Refining a nanobody against a DUF4286 domain-containing protein

The target is a DUF4286 domain-containing protein from the Bacteroidota/Chlorobiota group.

Target sequence: MVLYNVTVGIDIDVEEEWLNWMREHHIPAVMNTGMFIEHKIFKVLSQEEEQSVSYSIQYFAENIDKVVEYLNSYAPPLVEAHRARYKDRHVAFRTLLEEVQ

Starting nanobody: EVQLVESGGGVVQPGGSLRLSCAASGFTLSNYVMYWYRQAAGIERELIASILPNGKTLYVDSVKGRFTISRDNSENTMYLQMNSLRAEDTGLYYCARPLAPGQVFPPGEKTPMAYWGQGTLVTVSS

The predicted pose of the binder on its target:
Amino acid sequence: MVLYNVTVGIDIDVEEEWLNWMREHHIPAVMNTGMFIEHKIFKVLSQEEEQSVSYSIQYFAENIDKVVEYLNSYAPPLVEAHRARYKDRHVAFRTLLEEVQ
Amino acid sequence: EVQLVESGGGVVQPGGSLRLSCAASGFTLSNYVMYWYRQAAGIERELIASILPNGKTLYVDSVKGRFTISRDNSENTMYLQMNSLRAEDTGLYYCARPLAPGQVFPPGEKTPMAYWGQGTLVTVSS
């Protein structure tokens, strides 16, 4: 199992709208590529910063080859859709993790 | 100290080939997702290729089939083999490393890398 984790910092004033768009449009679009078998979304526990909040969006793939195929073949328009909608209102940090048995 | 040093740039005719090198020091290259970027005059740096710790590779469509990224772990060096060069490939080529192991950048991502080399110039003259 491989985890493709996307940590997104999002401006507080668009958080609710962004989360709705993520749940209703963006996450489904990523899942519909068929490259991931499951997803989860978590809000990062933190002391208050009034300007932004952070979320972990976790996409689980059967293996690394599925993540590589996603990044090569499907990711560009999906990343651009998110960037264009939330330009200057977000930052993203992406990591690849392998499950430890 | 993390250092990245590019070499192998030059002037070449369209259809020609060049091989770029990125010598890494201060870290083990195969522990990171490593990147090649290019920058044409007046344009932001563009991610063009990456190689994962397990050796899998990623390419943007504009170079797919023409460029091959590789590495030699014993020399701690990454390479970019560029074939069928076109005038639009002219630019400054950088190797780059993310801040952390496991960090990955999809094609189109604008976030700056943590470490860059000085760049090596490729000129494809028509």
């Amino acid at each position: 199992m491989v985890l493709y984790n996307v940590t997104v910092g999002i401006d507080i004033d668009v958080e609710e709208e962004w989360l709705n768009w993520m749940r209703e449009h963006h996450i489904p679009a990523v899942m519909n590529t068929g490259m991931f078998i499951e997803h989860k979304i978590f809000k990062v526990l933190s002391q208050e910063e009034e300007q932004s909040v952070s979320y972990s969006i976790q996409y689980f793939a059967e293996n690394i080859d599925k993540v590589v195929e996603y990044l090569n073949s499907y990711a560009p328009p999906l990343v651009e859709a998110h960037r264009a909608r939330y330009k200057d209102r977000h930052v993203a940090f992406r990591t690849l993790l392998e499950e430890v048995q | 100290e993390v250092q990245l040093v590019e070499s192998g740039g030059g002037v070449v005719q369209p259809g020609g080939s060049l091989r770029l090198s990125c010598a890494a020091s201060g870290f083990t290259l195969s522990n990171y997702v490593m990147y090649w970027y290019r920058q044409a005059a007046g344009i932001e740096r563009e991610l063009i290729a990456s190689i994962l710790p397990n050796g899998k590779t990623l390419y943007v469509d504009s170079v797919k089939g023409r460029f091959t990224i590789s590495r030699d772990n014993s020399e701690n060096t990454m390479y970019l083999q560029m074939n069928s060069l076109r005038a639009e490939d002219t630019g400054l080529y950088y190797c780059a490393r993310p801040l952390a192991p496991g960090q990955v950048f999809p094609p189109g991502e604008k976030t700056p890398m943590a470490y860059w080399g000085q760049g090596t110039l490729v000129t494809v003259s028509s």

None of these binders has been made or assayed; their structures and binding effects are all computed predictions.

Round 1 changes the nanobody's glutamine 103 to serine and proline 107 to glycine. Both lie in the CDR3 loop, resting on the target's Phe93 and Pro76, respectively. The variant is predicted to weaken binding. Ser103 still meets Phe93, but Gly107 only grazes Pro76, and glycine may also loosen the loop. The starting design remains the parent, the best design so far, on which the next round builds.

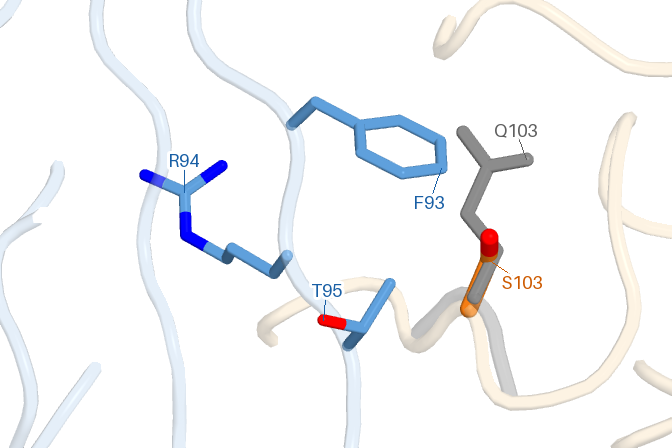
Glutamine 103 to serine near target Phe93, Arg94 and Thr95, with the old side chain gray, the new one orange and target residues blue. Each close-up shows one of several predicted models, with close polar atoms joined by dashes; the text follows the consensus of the predictions, so the two can differ.

Round 2 changes threonine 57 to glutamine in CDR2, and glutamine 103 to valine. Thr57 hydrogen-bonds through its backbone to the target's Asn72, while Gln103 lies against target Phe93. This pair underperforms in silico. Val103 keeps its neighbor, but Gln57 makes no lasting contact. Elsewhere, CDR3 loses its contacts with target Tyr4 and Val79 and its salt bridge to Arg94, suggesting that the loop has shifted.

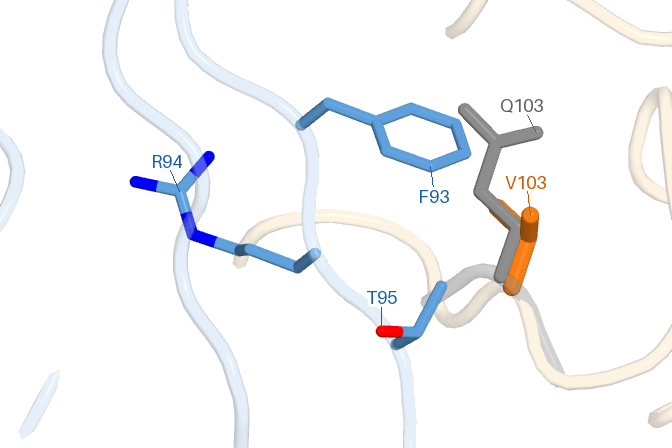
Glutamine 103 to valine, beside target Phe93, Arg94 and Thr95.

Round 3 changes threonine 57 to serine, leucine 58 to methionine, glutamine 103 to phenylalanine and proline 107 to tyrosine. The old CDR2 pair covers the target's Val68, Leu71 and Asn72, and the CDR3 pair meets its Phe93 and Pro76. The set is expected to reduce affinity sharply. The variant cannot be placed reliably on the target, so contacts cannot identify the cause.

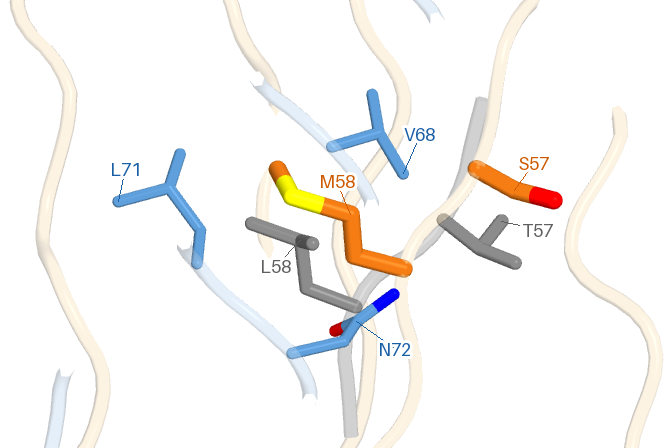
Leucine 58 to methionine and threonine 57 to serine, with target Val68, Leu71 and Asn72.

Round 4 changes lysine 56 to histidine and proline 107 to tryptophan. Lys56, in CDR2, forms a salt bridge with the target's Asp65 and leans on its Val68; Pro107 touches target Pro76. The changes are predicted to be very harmful. His56 contacts target Ile64 and Val68 but offers Asp65 only a hydrogen bond. Trp107 stays on Pro76, while the binder's Val104 leaves target Tyr4. Histidine is mostly uncharged, so the lost charge pairing may contribute, as may tryptophan's bulk.

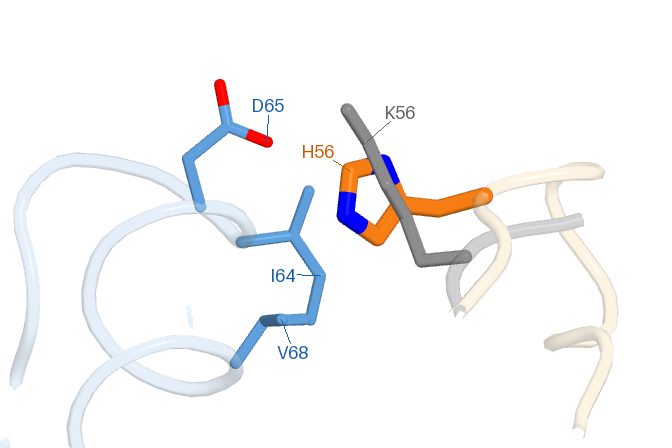
Lysine 56 to histidine, among target Ile64, Asp65 and Val68.

Round 5 changes glutamine 103 to glycine and proline 106 to asparagine. Gln103 sits on the target's Phe93, and Pro106 on its Val79 and Arg94. The variant underperforms badly in silico. Asn106 keeps both partners and adds target Ala75, whereas Gly103 leaves Phe93 and just brushes Arg94 and Thr95. Both changes free the backbone, and a floppier loop probably costs more to hold in place.

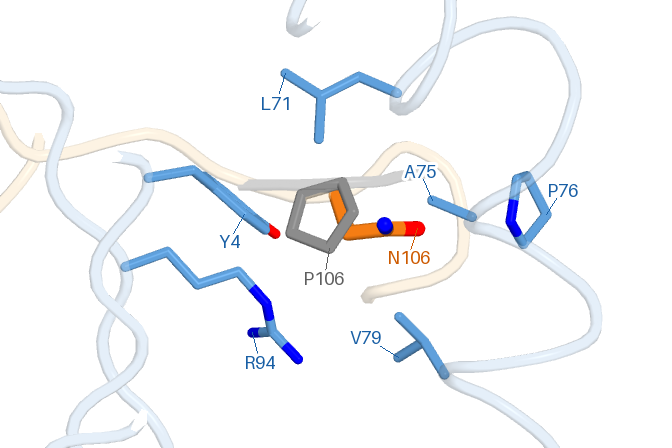
Proline 106 to asparagine, near target Ala75, Val79 and Arg94.

Round 6 changes leucine 58 to asparagine, alanine 100 to isoleucine, valine 104 to tyrosine and proline 106 to lysine. Leu58 lies along the target's Val68, Leu71 and Asn72, Ala100 skims its Phe93, and Pro106 meets its Val79 and Arg94. Val104 nestles among target Tyr4, Arg94 and Leu96, pairing backbones with Arg94. The combination is predicted to weaken binding greatly, and no dependable complex emerges. Tyrosine may be too large for valine's niche, though any of the changes could be responsible.

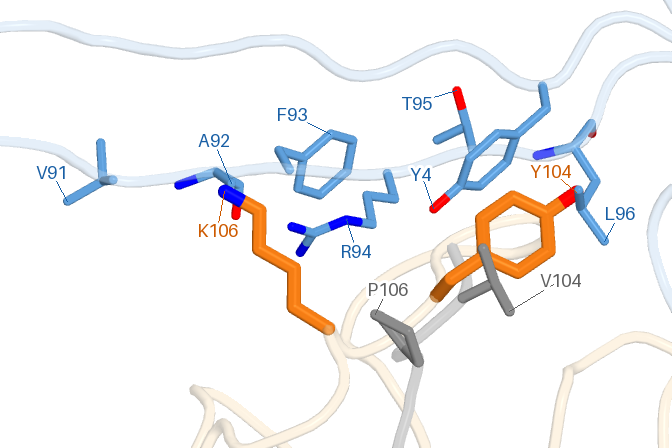
Valine 104 to tyrosine and proline 106 to lysine, overlaid on the parent's pose near target Tyr4, Arg94 and Leu96.

Round 7 changes glycine 102 to proline and proline 107 to glycine. Gly102 shares a backbone hydrogen bond with the target's Leu96, and Pro107 rests on its Pro76. This is expected to reduce affinity steeply, and the binding orientation becomes uncertain. Proline restricts backbone angles and lacks an amide hydrogen, so at position 102 it plausibly disrupts pairing with the target's strand.

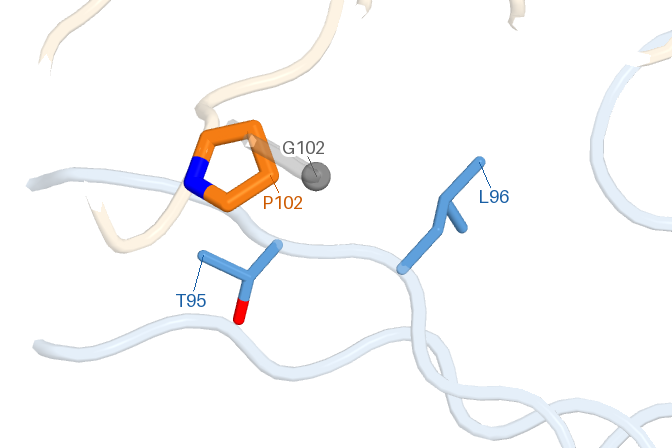
Glycine 102 to proline, beside target Thr95 and Leu96.

Round 8 changes valine 33 to phenylalanine, leucine 58 to tyrosine, glutamate 109 to aspartate and lysine 110 to proline. Val33, in CDR1, has no stable partner, and Leu58 covers the target's Val68, Leu71 and Asn72. In CDR3, Glu109 forms a salt bridge with target Arg94, and Lys110 grazes target Arg83. The variant outperforms the parent in silico, and all four changes carry forward. Phe33 now reaches target Leu96. Tyr58 touches only lightly, Asp109 and Pro110 make no lasting contact, and the binder's Val104 leaves target Tyr4. The new hydrophobic contact may outweigh these losses, but its effect is not isolated.

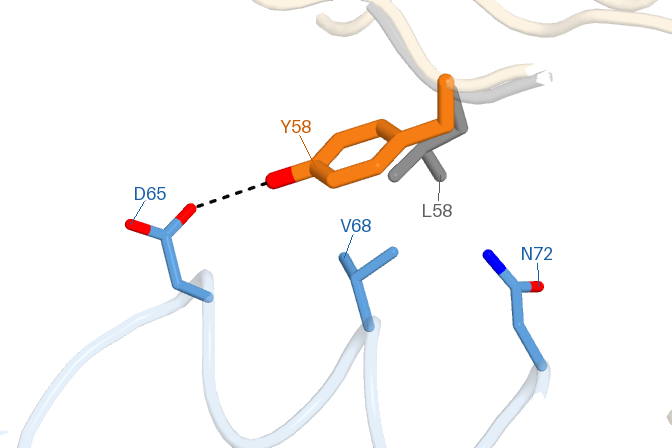
Leucine 58 to tyrosine near target Asp65, Val68 and Asn72, with the earlier binder overlaid on the variant's pose.

Round 9 changes glutamine 103 to isoleucine and proline 107 to arginine. In the new parent, Gln103 contacts the target's Phe93, and Pro107 its Leu71 and Pro76. The pair is predicted to be harmless but no help, so the parent stays. Ile103 keeps Phe93. Arg107 hydrogen-bonds to the backbone of target Leu71 and Asn72, and the binder's Val104 gains target Tyr4 and Leu71. The added contacts bring no net gain, perhaps because one change offsets the other.

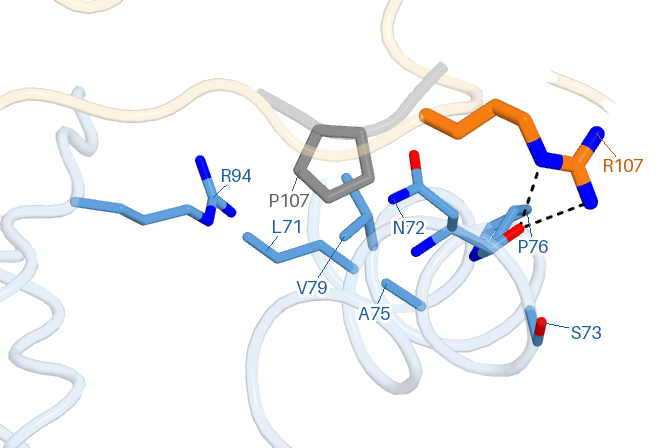
Proline 107 to arginine, near target Leu71, Asn72 and Pro76.

Round 10 changes glutamine 103 to isoleucine and, further along CDR3, methionine 113 to glutamine. Gln103 lies on the target's Phe93, while Met113 has no regular partner. These changes are predicted to be harmful. Gln113 also stays unengaged, and Ile103 slips off Phe93 to skim target Arg94 and Thr95, a loss that may explain the result.

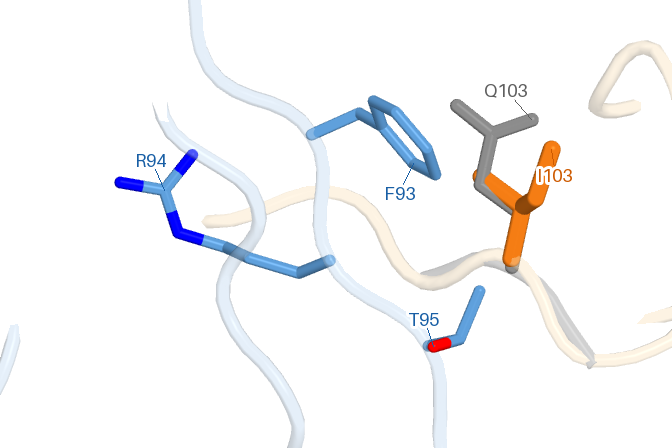
Glutamine 103 to isoleucine, beside target Phe93, Arg94 and Thr95.

Round 11 changes alanine 100 to leucine and glutamine 103 to serine. Both old residues touch the target's Phe93, Ala100 only faintly. The variant is expected to reduce affinity substantially. Leu100 finds no stable contact, and Ser103 merely brushes target Arg94 and Thr95. Leaving the aromatic ring of Phe93 without either partner is a likely cost.

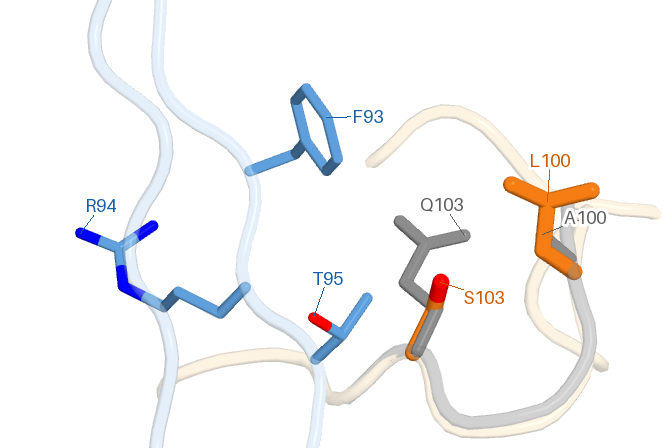
Glutamine 103 to serine and alanine 100 to leucine, with target Phe93, Arg94 and Thr95.

Round 12 changes phenylalanine 33 to asparagine and valine 104 to proline. Both old side chains press on the target's Leu96, and Val104 also contacts target Arg94 and bonds to its backbone. The pair is predicted to weaken binding severely, with no trustworthy bound arrangement. Polar asparagine is probably a poor partner for leucine, and proline may break the backbone pairing.

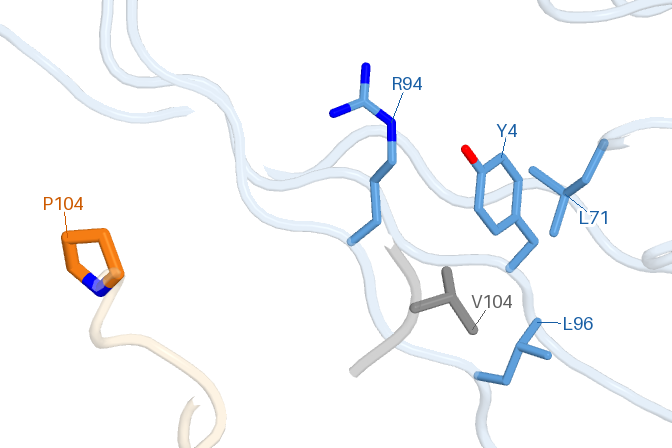
Valine 104 to proline, overlaid on the parent's pose among target Tyr4, Leu71, Arg94 and Leu96.

Round 13 changes phenylalanine 33 to leucine, tyrosine 58 to phenylalanine, glutamine 103 to leucine and proline 106 to threonine. In that order, the old residues touch the target's Leu96, its Val68 and Asn72 (lightly), its Phe93 and its Arg94. The variant underperforms by a wide margin in silico. Phe58 settles against target Leu71 and Asn72, Leu103 adds target Thr95 and Thr106 adds target Val79, but Leu33 scarcely reaches Leu96. The extra contacts may not repay the loss of the ring at 33 or the stiffness at 106.

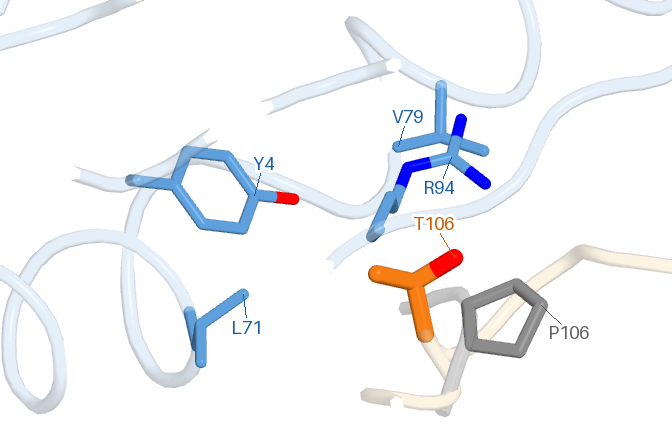
Proline 106 to threonine, near target Tyr4, Leu71, Val79 and Arg94.

Round 14 changes lysine 56 to tyrosine, tyrosine 58 to leucine, glutamine 103 to serine and proline 107 to alanine. Lys56 pairs with the target's Asp65, Tyr58 skims its Val68 and Asn72, Gln103 meets its Phe93, and Pro107 its Leu71 and Pro76. The set is predicted to be very harmful. No reliable placement is found to explain why, though removing the positive charge beside Asp65 echoes round 4.

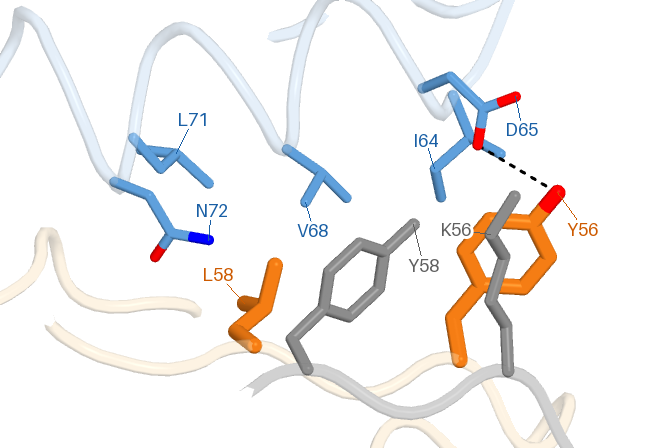
Lysine 56 to tyrosine and tyrosine 58 to leucine, with target Asp65, Val68, Leu71 and Asn72.

Round 15 changes proline 107 to arginine and methionine 113 to glutamine. Pro107 rests on the target's Leu71 and Pro76, and Met113 has no consistent contact. The pair is expected to enhance affinity and becomes the parent. Arg107 again hydrogen-bonds to the backbone of target Leu71 and Asn72 and lies against Asn72 and Pro76. The binder's Val104 gains target Tyr4 and Leu71, while Gln113 stays free. Read alongside rounds 9 and 10, this suggests that Arg107 helps and that Ile103 masked its benefit, although neither is tested alone.

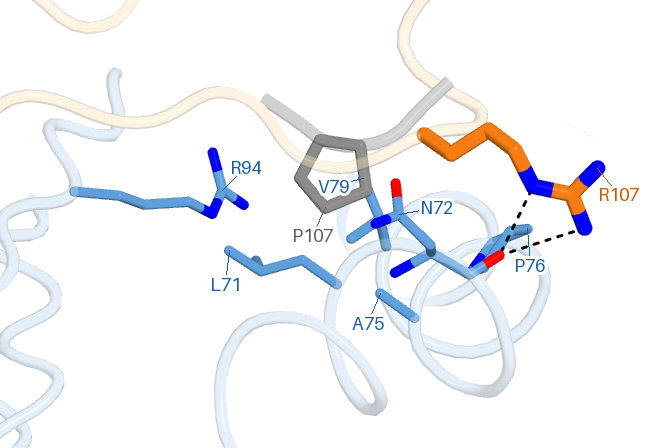
Proline 107 to arginine, beside target Leu71, Asn72, Ala75 and Pro76.

Round 16 changes tyrosine 58 to isoleucine, glutamine 103 to methionine, valine 104 to isoleucine and arginine 107 to phenylalanine. Tyr58 now hydrogen-bonds to the target's Asp65 and leans on its Val68. Gln103 meets target Phe93, Val104 sits among target Tyr4, Leu71, Arg94 and Leu96, and Arg107 bonds to target Leu71 and Asn72. The variant is predicted to weaken binding markedly. Met103 and Ile104 keep the old contacts, but Ile58 loses the bond to Asp65 and Phe107 only grazes the surface. The missing hydrogen bonds are a plausible cause.

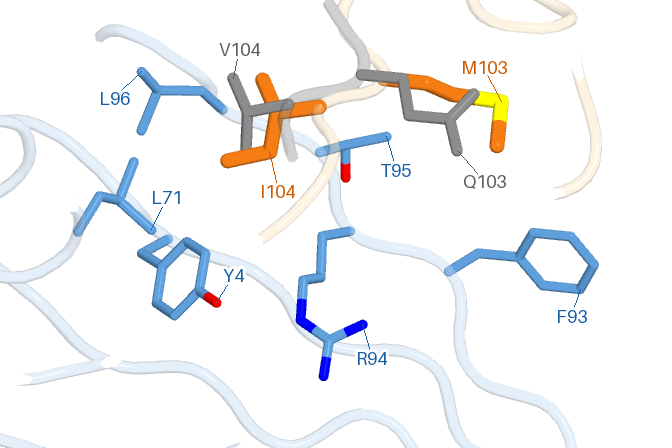
Valine 104 to isoleucine and glutamine 103 to methionine, among target Tyr4, Leu71, Phe93, Arg94 and Leu96.

Round 17 changes leucine 52 to threonine and proline 112 to aspartate. Leu52, in CDR2, rests on the target's Ile64, while Pro112, in CDR3, has no lasting contact. The changes are predicted to strengthen binding, and both are kept. Thr52 hardly reaches Ile64 and Asp112 stays unengaged, but the binder's Asp109 gains a salt bridge with target Arg94. The benefit may therefore be indirect, arising from a resettled loop.

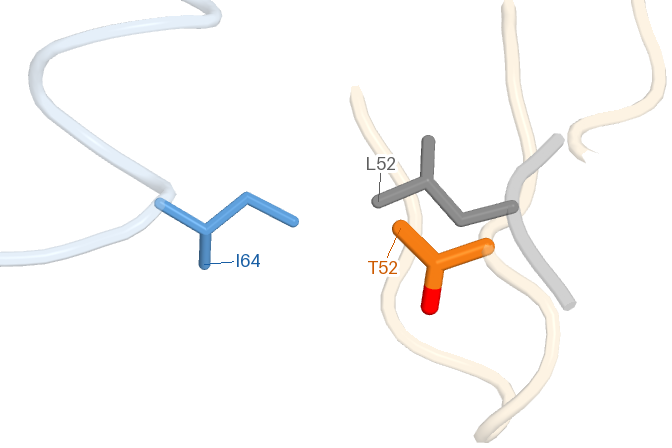
Leucine 52 to threonine, beside target Ile64.

This design, carrying the changes from rounds 8, 15 and 17, is the best overall. It far outperforms the starting nanobody in silico, and its interface is predicted with confidence.

Final nanobody: EVQLVESGGGVVQPGGSLRLSCAASGFTLSNYFMYWYRQAAGIERELIASITPNGKTYYVDSVKGRFTISRDNSENTMYLQMNSLRAEDTGLYYCARPLAPGQVFPRGDPTDQAYWGQGTLVTVSS

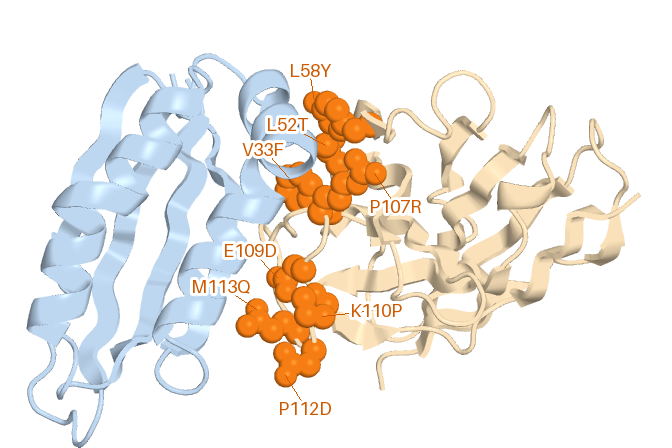
The whole final complex, with the target pale blue, the binder pale orange and side chains that differ from the start as orange spheres.

The predictions favor a binder whose CDR3 pairs with the target's strand, through backbone bonds from Gly102 to target Leu96 and from Val104 to target Arg94. Position 104 suits a compact hydrophobic side chain that also reaches target Tyr4 and Leu71. Gln103 and Ala100 cover target Phe93, and no variant replacing that glutamine comes out ahead. Rigid Pro106 meets target Val79 and Arg94, acidic Asp109 pairs with Arg94, and polar Gln113 ends up bonded to the backbone of target Ala92.

Around this core, the predictions favor an aromatic ring at binder position 33 against target Ile64 and Leu96, a positive charge at 56 for target Asp65, tyrosine at 58 for target Asp65 and Val68, and arginine at 107 along target Leu71 and Asn72. They disfavor proline at 102 or 104, glycine at 103 or 107, aromatic residues at 107, and giving up Phe33, Lys56 or Pro106. Because every round combines changes, each of these preferences is an inference.